# Nanobody mutations against a Knr4/Smi1-like domain

The starting design was a nanobody whose three CDR loops sat against a helix and neighbouring loops and strands of a Knr4/Smi1-like domain-containing protein. All structures and binding outcomes here were predicted by computation, not measured.

Target: MQIVKQLVERHQANTRPADQASIQALEQKLPFPLSSEYQSFLSDFGVIVFGAYETYGLGVPEDHYLNVLNAYADLSRDSSYPANAVPLLEVGDGQYYLYDNKAQRIVLWAMPNGGIVRVLDEGLEAFLSQKIFGE

Starting design: QVQLVETGGGLVQPGGSLRLSCTASGFDEYIRWSNWVRQAPGKGLEWLSSIYVFTGSTLYADSVKGRFTISRDNAKNTLYLQMNSLQPDDTAVYFCAKSYGRPRSVNLHYWGQGTQVTVSS

The two are predicted to dock like this:
């Protein structure tokens, strides 16, 4: 996450780095393991908030709308929600970027019952760099 | 498929308090947010507050933070806005609205017809 760390510092984005205990608690509650890439995102940033952009993640209160477990529990009730994915960033109008922990890819997913609209080729760090910071 | 009706508006003196209610009928399982929005005379729509349906987490615009409180009663399918320390520039039509996503603008999916709040001595 070195490029995203530099962008967060340069732009003074808000972050809430998650401790290891909270990351392990999240993994225990999900029906799939977290990728090491996503665990690094949580430990380095927790959430990233910059301008109009805010990621789901950890480091916020348990009932917070950016808490990734809350968003997962809410959104995964839709039968089209893909396996192994956590919410990453809300687009609006029922569309979400999700991170697939198994494939290590970003997908655009739509509710209700819209399924995966698009699969992105770039990984998590490249996506965050461009989407949040325009780089 | 969802209808919203606001009540509780009226005339109040500066520094006063008022509680708005919004009763919903119908159902849309994909609603994720309940919202309050206002429109002052001759002005655009201003988002005020939201509540996340799944957890009850709340958001407030800076202009009303500390003075207004959003709450709900799920048994009555009713949304509330408690407004304290009202000033003349709070005079507006107040709308209840519901949306699928976190409100990033005032382009929301379901709207009530609004209730007038007038703050005047």
């Amino acid at each position: 996450m070195q490029i995203v760390k530099q962008l967060v510092e340069r732009h003074q984005a808000n972050t809430r780095p998650a401790d290891q205990a909270s990351i392990q608690a999240l993994e225990q509650k999900l029906p799939f393991p977290l990728s090491s890439e996503y665990q690094s995102f949580l430990s380095d940033f927790g959430v990233i908030v910059f301008g109009a952009y805010e990621t789901y993640g950890l480091g916020v209160p348990e009932d917070h709308y950016l808490n990734v477990l809350n968003a997962y529990a809410d959104l995964s009730r839709d039968s089209s929600y893909p396996a192994n994915a956590v919410p990453l960033l809300e687009v609006g109008d029922g569309q979400y970027y999700l991170y697939d922990n198994k494939a290590q890819r970003i997908v655009l997913w739509a509710m209700p019952n819209g399924g995966i609209v698009r699969v992105l080729d770039e990984g998590l760090e490249a996506f965050l760099s461009q989407k949040i910071f325009g780089e | 498929q969802v209808q919203l009706v606001e009540t509780g508006g009226g005339l109040v003196q500066p520094g006063g308090s008022l509680r708005l209610s919004c009763t919903a009928s119908g159902f849309d399982e994909y609603i994720r947010w309940s919202n309050w929005v206002r429109q002052a005379p001759g002005k655009g729509l201003e988002w005020l507050s939201s509540i996340y349906v799944f957890t009850g987490s709340t958001l407030y615009a800076d202009s009303v933070k500390g003075r207004f409180t959003i709450s709900r009663d799920n048994a009555k399918n009713t949304l509330y806005l408690q407004m304290n320390s009202l000033q003349p520039d709070d005079t507006a039509v107040y709308f209840c609205a519901k949306s699928y996503g976190r409100p990033r603008s005032v382009n929301l999916h379901y709207w009530g017809q609004g209730t007038q709040v007038t703050v005047s001595s």

Numbering is sequential along each chain and follows no antibody scheme. In CDR1, Tyr30 touched target Pro112 and Arg32 formed a salt bridge with target Asp74. CDR2 lay along the helix carrying Asp74 and the target's Asp63–Tyr65 loop, while CDR3 reached target Ala52, Glu54 and Glu90.

## 1. p.Phe54Trp and p.Arg102Lys

Phe54 in CDR2 lay against target Asn70, Ala73, Asp74 and Arg77; Arg102 in CDR3 paired with target Glu54 and contacted Tyr65 and Glu90. The modelled complex suggested about the same binding as the start, and neither mutation was kept. Both replacements retained those partners, and Lys102 added a hydrogen bond to Tyr65. Preserving a ring and a positive charge probably explained the tolerance.

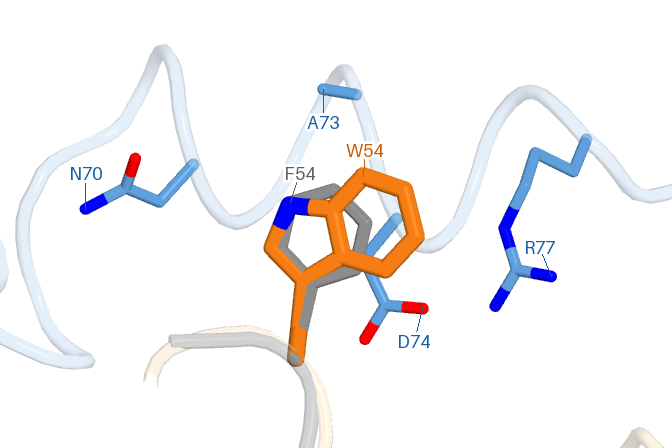
p.Phe54Trp beside target Asn70, Ala73, Asp74 and Arg77, with the old side chain gray, the new one orange and target residues blue. The close-ups each come from a single predicted structure, whose polar contacts are dashed; the description keeps to bonds found in a majority of the models.

## 2. p.Ser57Ala

Ser57 in CDR2 rested against target His64. Introduced alone, alanine severely compromised predicted affinity. No reliable binding pose emerged, and the original contact did not explain so large a loss.

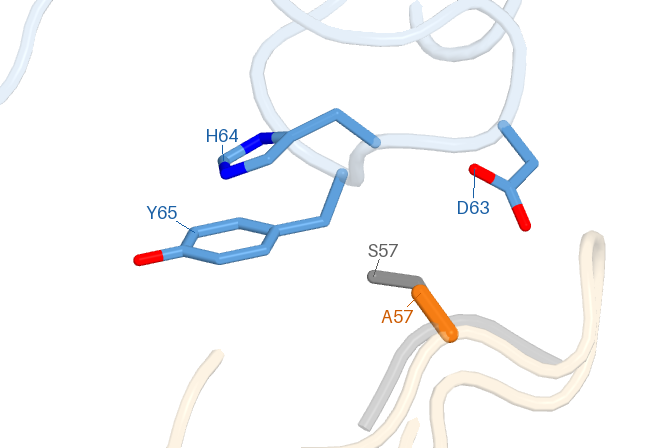
p.Ser57Ala beside target Asp63, His64 and Tyr65.

## 3. p.Tyr52Ala

Tyr52 in CDR2 packed against target Tyr65 and Asp74 and hydrogen-bonded to the latter. All told, the mutant was predicted to bind more weakly. Alanine only grazed Tyr65, and neighbouring CDR2 contacts rearranged. Losing both ring and hydroxyl was the likely cause.

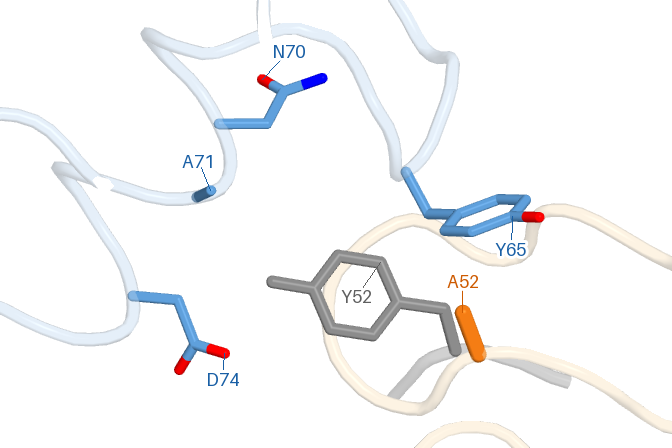
p.Tyr52Ala beside target Tyr65, Asn70, Ala71 and Asp74.

## 4. p.Arg32Thr and p.Tyr52Glu

Both original residues engaged target Asp74, and Arg32 also touched target Met111. Together, the mutations strongly disfavored predicted binding. The nanobody could not be placed with confidence, plausibly because a positive charge was removed and a negative one added near Asp74.

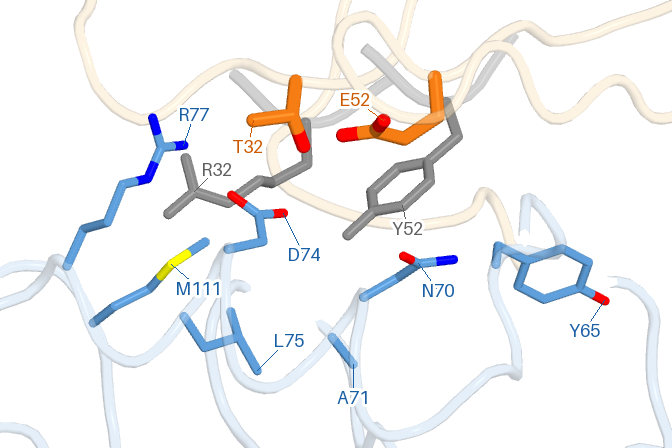
p.Arg32Thr and p.Tyr52Glu, overlaid on the earlier pose, near target Tyr65, Asp74 and Met111.

## 5. p.Trp33Phe and p.Ser57Ala

Trp33 in CDR1 leaned on target Tyr65, and Ser57 on the adjacent His64. The modelled complex suggested tighter binding, making this the best design so far, and both mutations were carried forward. Phe33 still met Tyr65, Ala57 touched target Asp63, and binder Tyr52 gained contact with His64. Since p.Ser57Ala alone had fared badly, the smaller ring at 33 may have let the loops settle in a way that suited alanine.

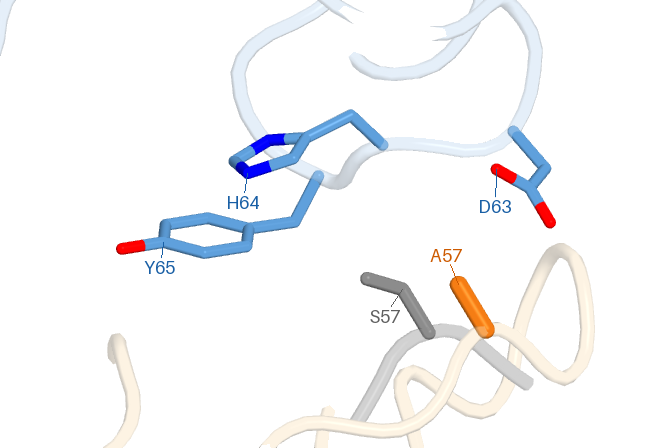
p.Ser57Ala beside target Asp63, His64 and Tyr65.

## 6. p.Tyr52Glu

Tyr52 now lay against target His64 and Tyr65 while hydrogen-bonding to Asp74. Glutamate gave a far lower computed affinity than the best design so far. No dependable pose was found, consistent with lost aromatic packing and repulsion from Asp74.

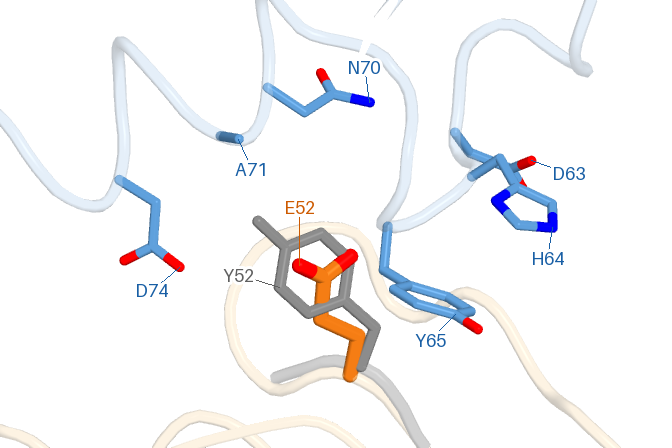
p.Tyr52Glu, overlaid on the earlier pose, near target His64, Tyr65 and Asp74.

## 7. p.Tyr30Ile and p.Thr55Gln

Tyr30 covered target Met111 and Pro112; Thr55 in CDR2 touched target Asp63 and Asn70 and hydrogen-bonded to the Asp63 backbone. This mutant was expected to bind much more weakly. Its placement was uncertain. Either the missing ring or glutamine's extra length could have been responsible.

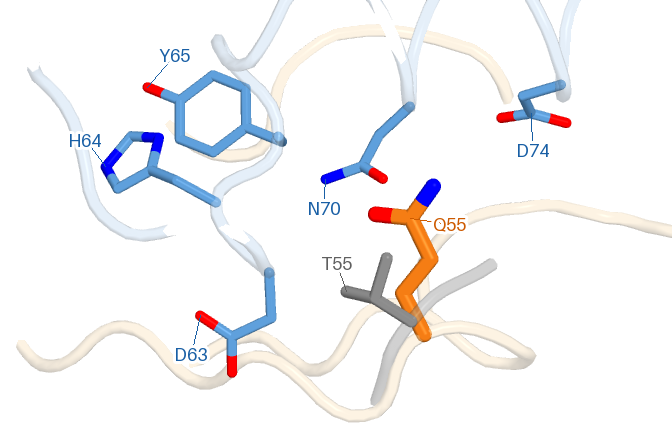
p.Thr55Gln, overlaid on the earlier pose, near target Asp63 and Asn70.

## 8. p.Thr55Tyr and p.Arg102Tyr

Thr55 held the target's Asp63 backbone, while Arg102 paired with target Glu54 and hydrogen-bonded to Ala52 and Glu90. The two tyrosines heavily disfavored binding in the model. No clear pose resulted; crowding at 55 and loss of charge at 102 were both plausible causes.

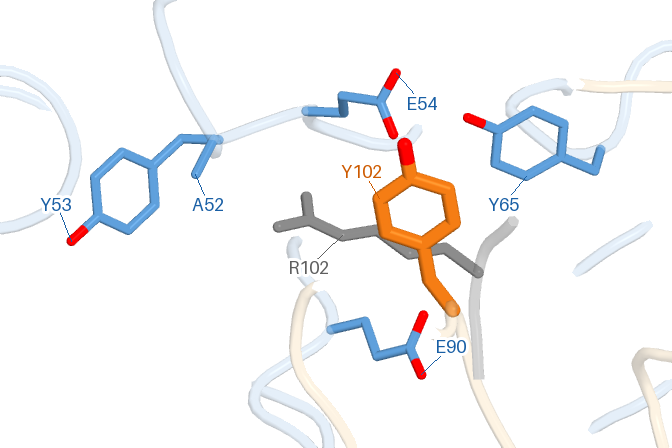
p.Arg102Tyr beside target Ala52, Glu54, Tyr65 and Glu90.

## 9. p.Tyr52Thr

Tyr52 bridged the target's His64–Tyr65 loop segment and helical Asp74. Modelling suggested that threonine loosened binding greatly. It gave no trustworthy pose: despite its hydroxyl, threonine was probably too short to span that gap.

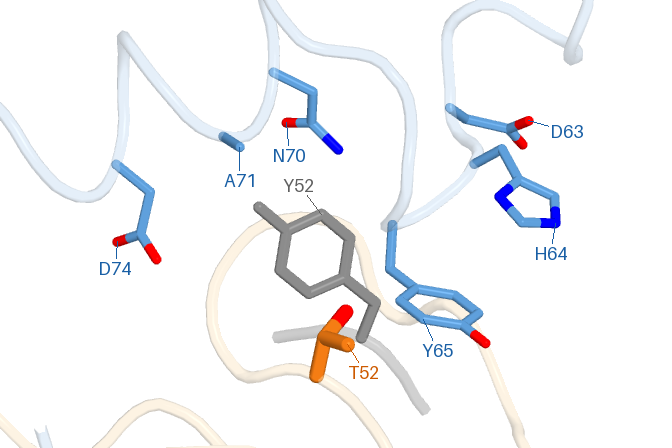
p.Tyr52Thr beside target His64, Tyr65 and Asp74.

## 10. p.Phe33Ser and p.Arg104Tyr

Phe33 rested on target Tyr65, whereas Arg104 in CDR3 no longer had a consistent partner. Introduced together, the mutations sharply reduced predicted affinity. The complex was poorly defined. Lost aromatic packing at 33 was a reasonable explanation, although the change at 104 could not be excluded.

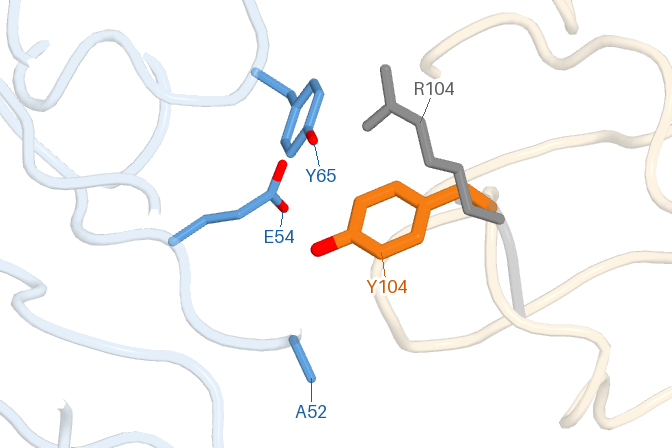
p.Arg104Tyr, overlaid on the earlier pose, near target Ala52, Glu54 and Tyr65.

## 11. p.Tyr100Arg

Tyr100 in CDR3 only brushed target Tyr96 and Met111. The mutant was predicted to bind more strongly and became the best design so far. Arginine touched the same residues just as lightly, so contacts did not explain the gain. Its charge may have complemented this acidic surface from a distance.

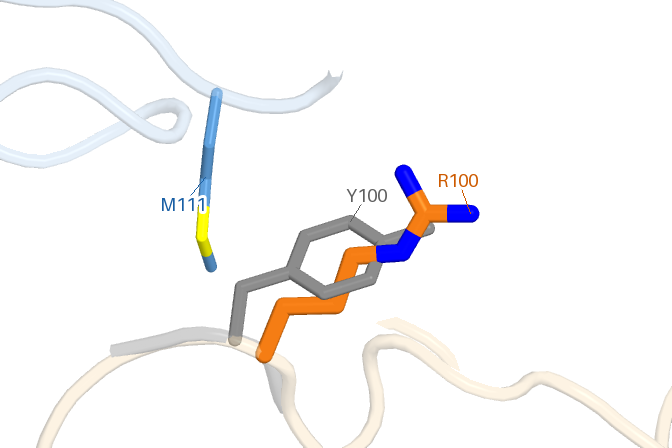
p.Tyr100Arg beside target Met111.

## 12. p.Phe54Val and p.Arg100Phe

Phe54 lay along the target helix from Asn70 to Arg77, and Arg100 skimmed target Tyr96 and Met111. The pair strongly disfavored computed binding. Val54 touched only target Asp74, Phe100 made no lasting contact, and binder Tyr52 and Arg32 lost their hydrogen bonds to target Asp74 and Tyr96, respectively. Those losses or the removed charge may have mattered, but neither mutation was tested alone.

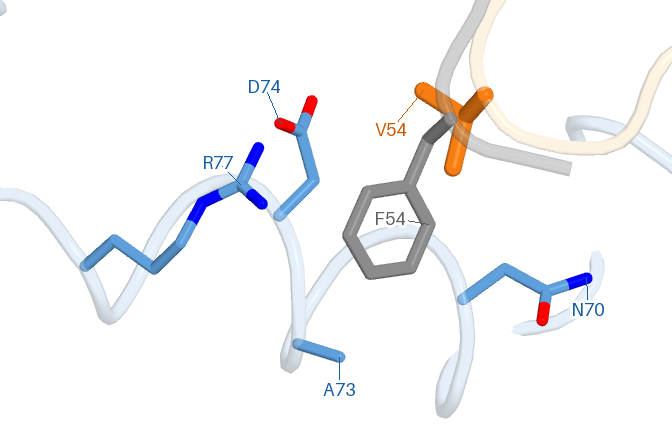
p.Phe54Val beside target Asn70, Ala73, Asp74 and Arg77.

## 13. p.Tyr52Leu and p.Thr55Ser

Tyr52 hydrogen-bonded to target Asp74, and Thr55 to the target's Asp63 backbone. The model suggested much looser binding, with no convincing pose. Leucine's lack of a ring and hydroxyl fitted the earlier losses at 52, though serine may have contributed.

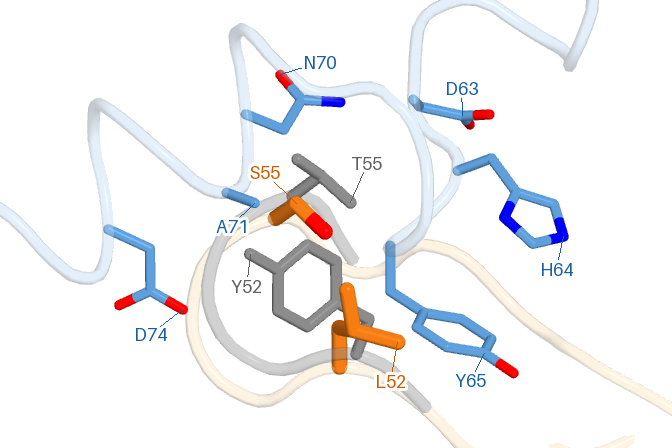
p.Tyr52Leu and p.Thr55Ser, overlaid on the earlier pose, near target Asp63, Tyr65 and Asp74.

## 14. p.Phe54Ser

Phe54 covered target Asn70, Ala73, Asp74 and Arg77. Serine improved predicted affinity and was carried forward. It hydrogen-bonded to Asp74, while binder Tyr30 gained packing and a hydrogen bond with target Asp78. On this polar helix, a small hydrogen-bond donor apparently more than repaid the lost ring, which nonpolar valine could not have done in the same way.

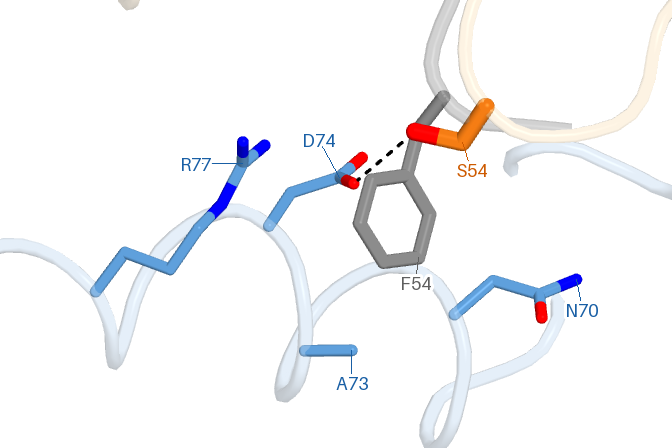
p.Phe54Ser beside target Asn70, Ala73, Asp74 and Arg77.

## 15. p.Tyr30Asn and p.Val106Gly

Tyr30 now engaged target Asp78, Met111 and Pro112; Val106 in CDR3 had no stable target contact. Overall, the mutant was predicted to bind far more weakly. Its pose was unresolved. Asparagine may have forfeited the ring's packing, or glycine may have made CDR3 too flexible.

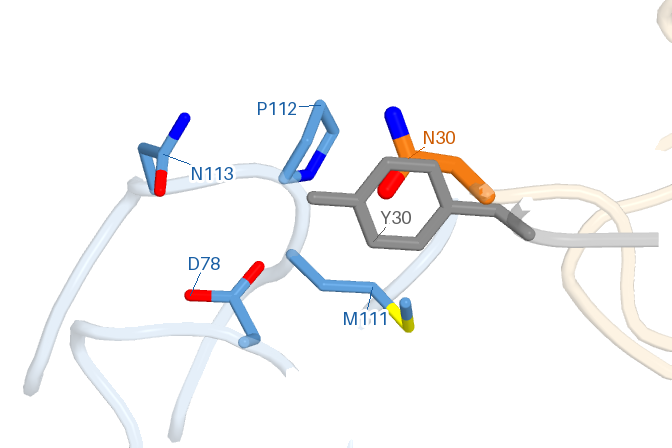
p.Tyr30Asn beside target Asp78, Met111, Pro112 and Asn113.

## 16. p.Gly101Tyr

Gly101 in CDR3 scarcely reached target Glu90. Tyrosine here disfavored predicted binding and was not kept. It packed against target Asp93 and hydrogen-bonded to the Gly94 backbone, while binder Arg32 gained a salt bridge with Glu90 but lost packing against target Asp74. That shift, or strain from replacing glycine, may have outweighed the new contacts.

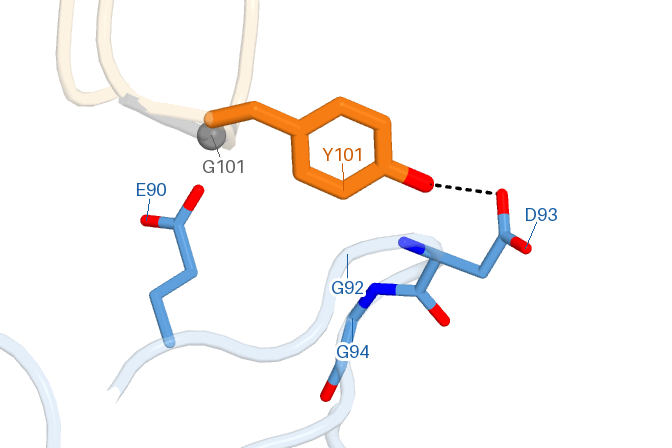
p.Gly101Tyr beside target Glu90, Gly92, Asp93 and Gly94.

## The final design and the target's preferences

Mutant 14 was the best overall. It carried p.Trp33Phe, p.Phe54Ser, p.Ser57Ala and p.Tyr100Arg, had a confidently modelled interface, and was predicted to bind far better than the start.

Final design: QVQLVETGGGLVQPGGSLRLSCTASGFDEYIRFSNWVRQAPGKGLEWLSSIYVSTGATLYADSVKGRFTISRDNAKNTLYLQMNSLQPDDTAVYFCAKSRGRPRSVNLHYWGQGTQVTVSS

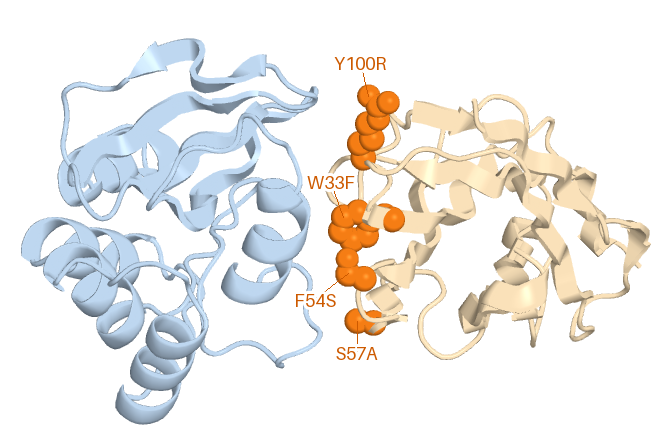
The final complex, with the target pale blue, the binder pale orange and side chains differing from the start as orange spheres.

The predictions favored a binder that surrounded target Asp74 with a positive charge from Arg32 and hydroxyls from Tyr52 and Ser54. Tyrosine at 52 had the firmest support, since every mutant replacing it fared worse. They also favored aromatic side chains at 30, against target Met111 and Pro112, and at 33, which joined binder Leu59 against target Tyr65. Compact Thr55 and Ala57 suited target Asp63, although alanine was favorable only alongside Phe33. In CDR3, the preference was for arginine at 100, glycine at 101 and probably a positive residue at 102.

The predictions argued against shortening Tyr52, placing an acid there beside target Asp74, or adding bulk at 101. Removing the rings at 30 and 33 or enlarging Thr55 also looked risky, though that evidence came only from paired mutations.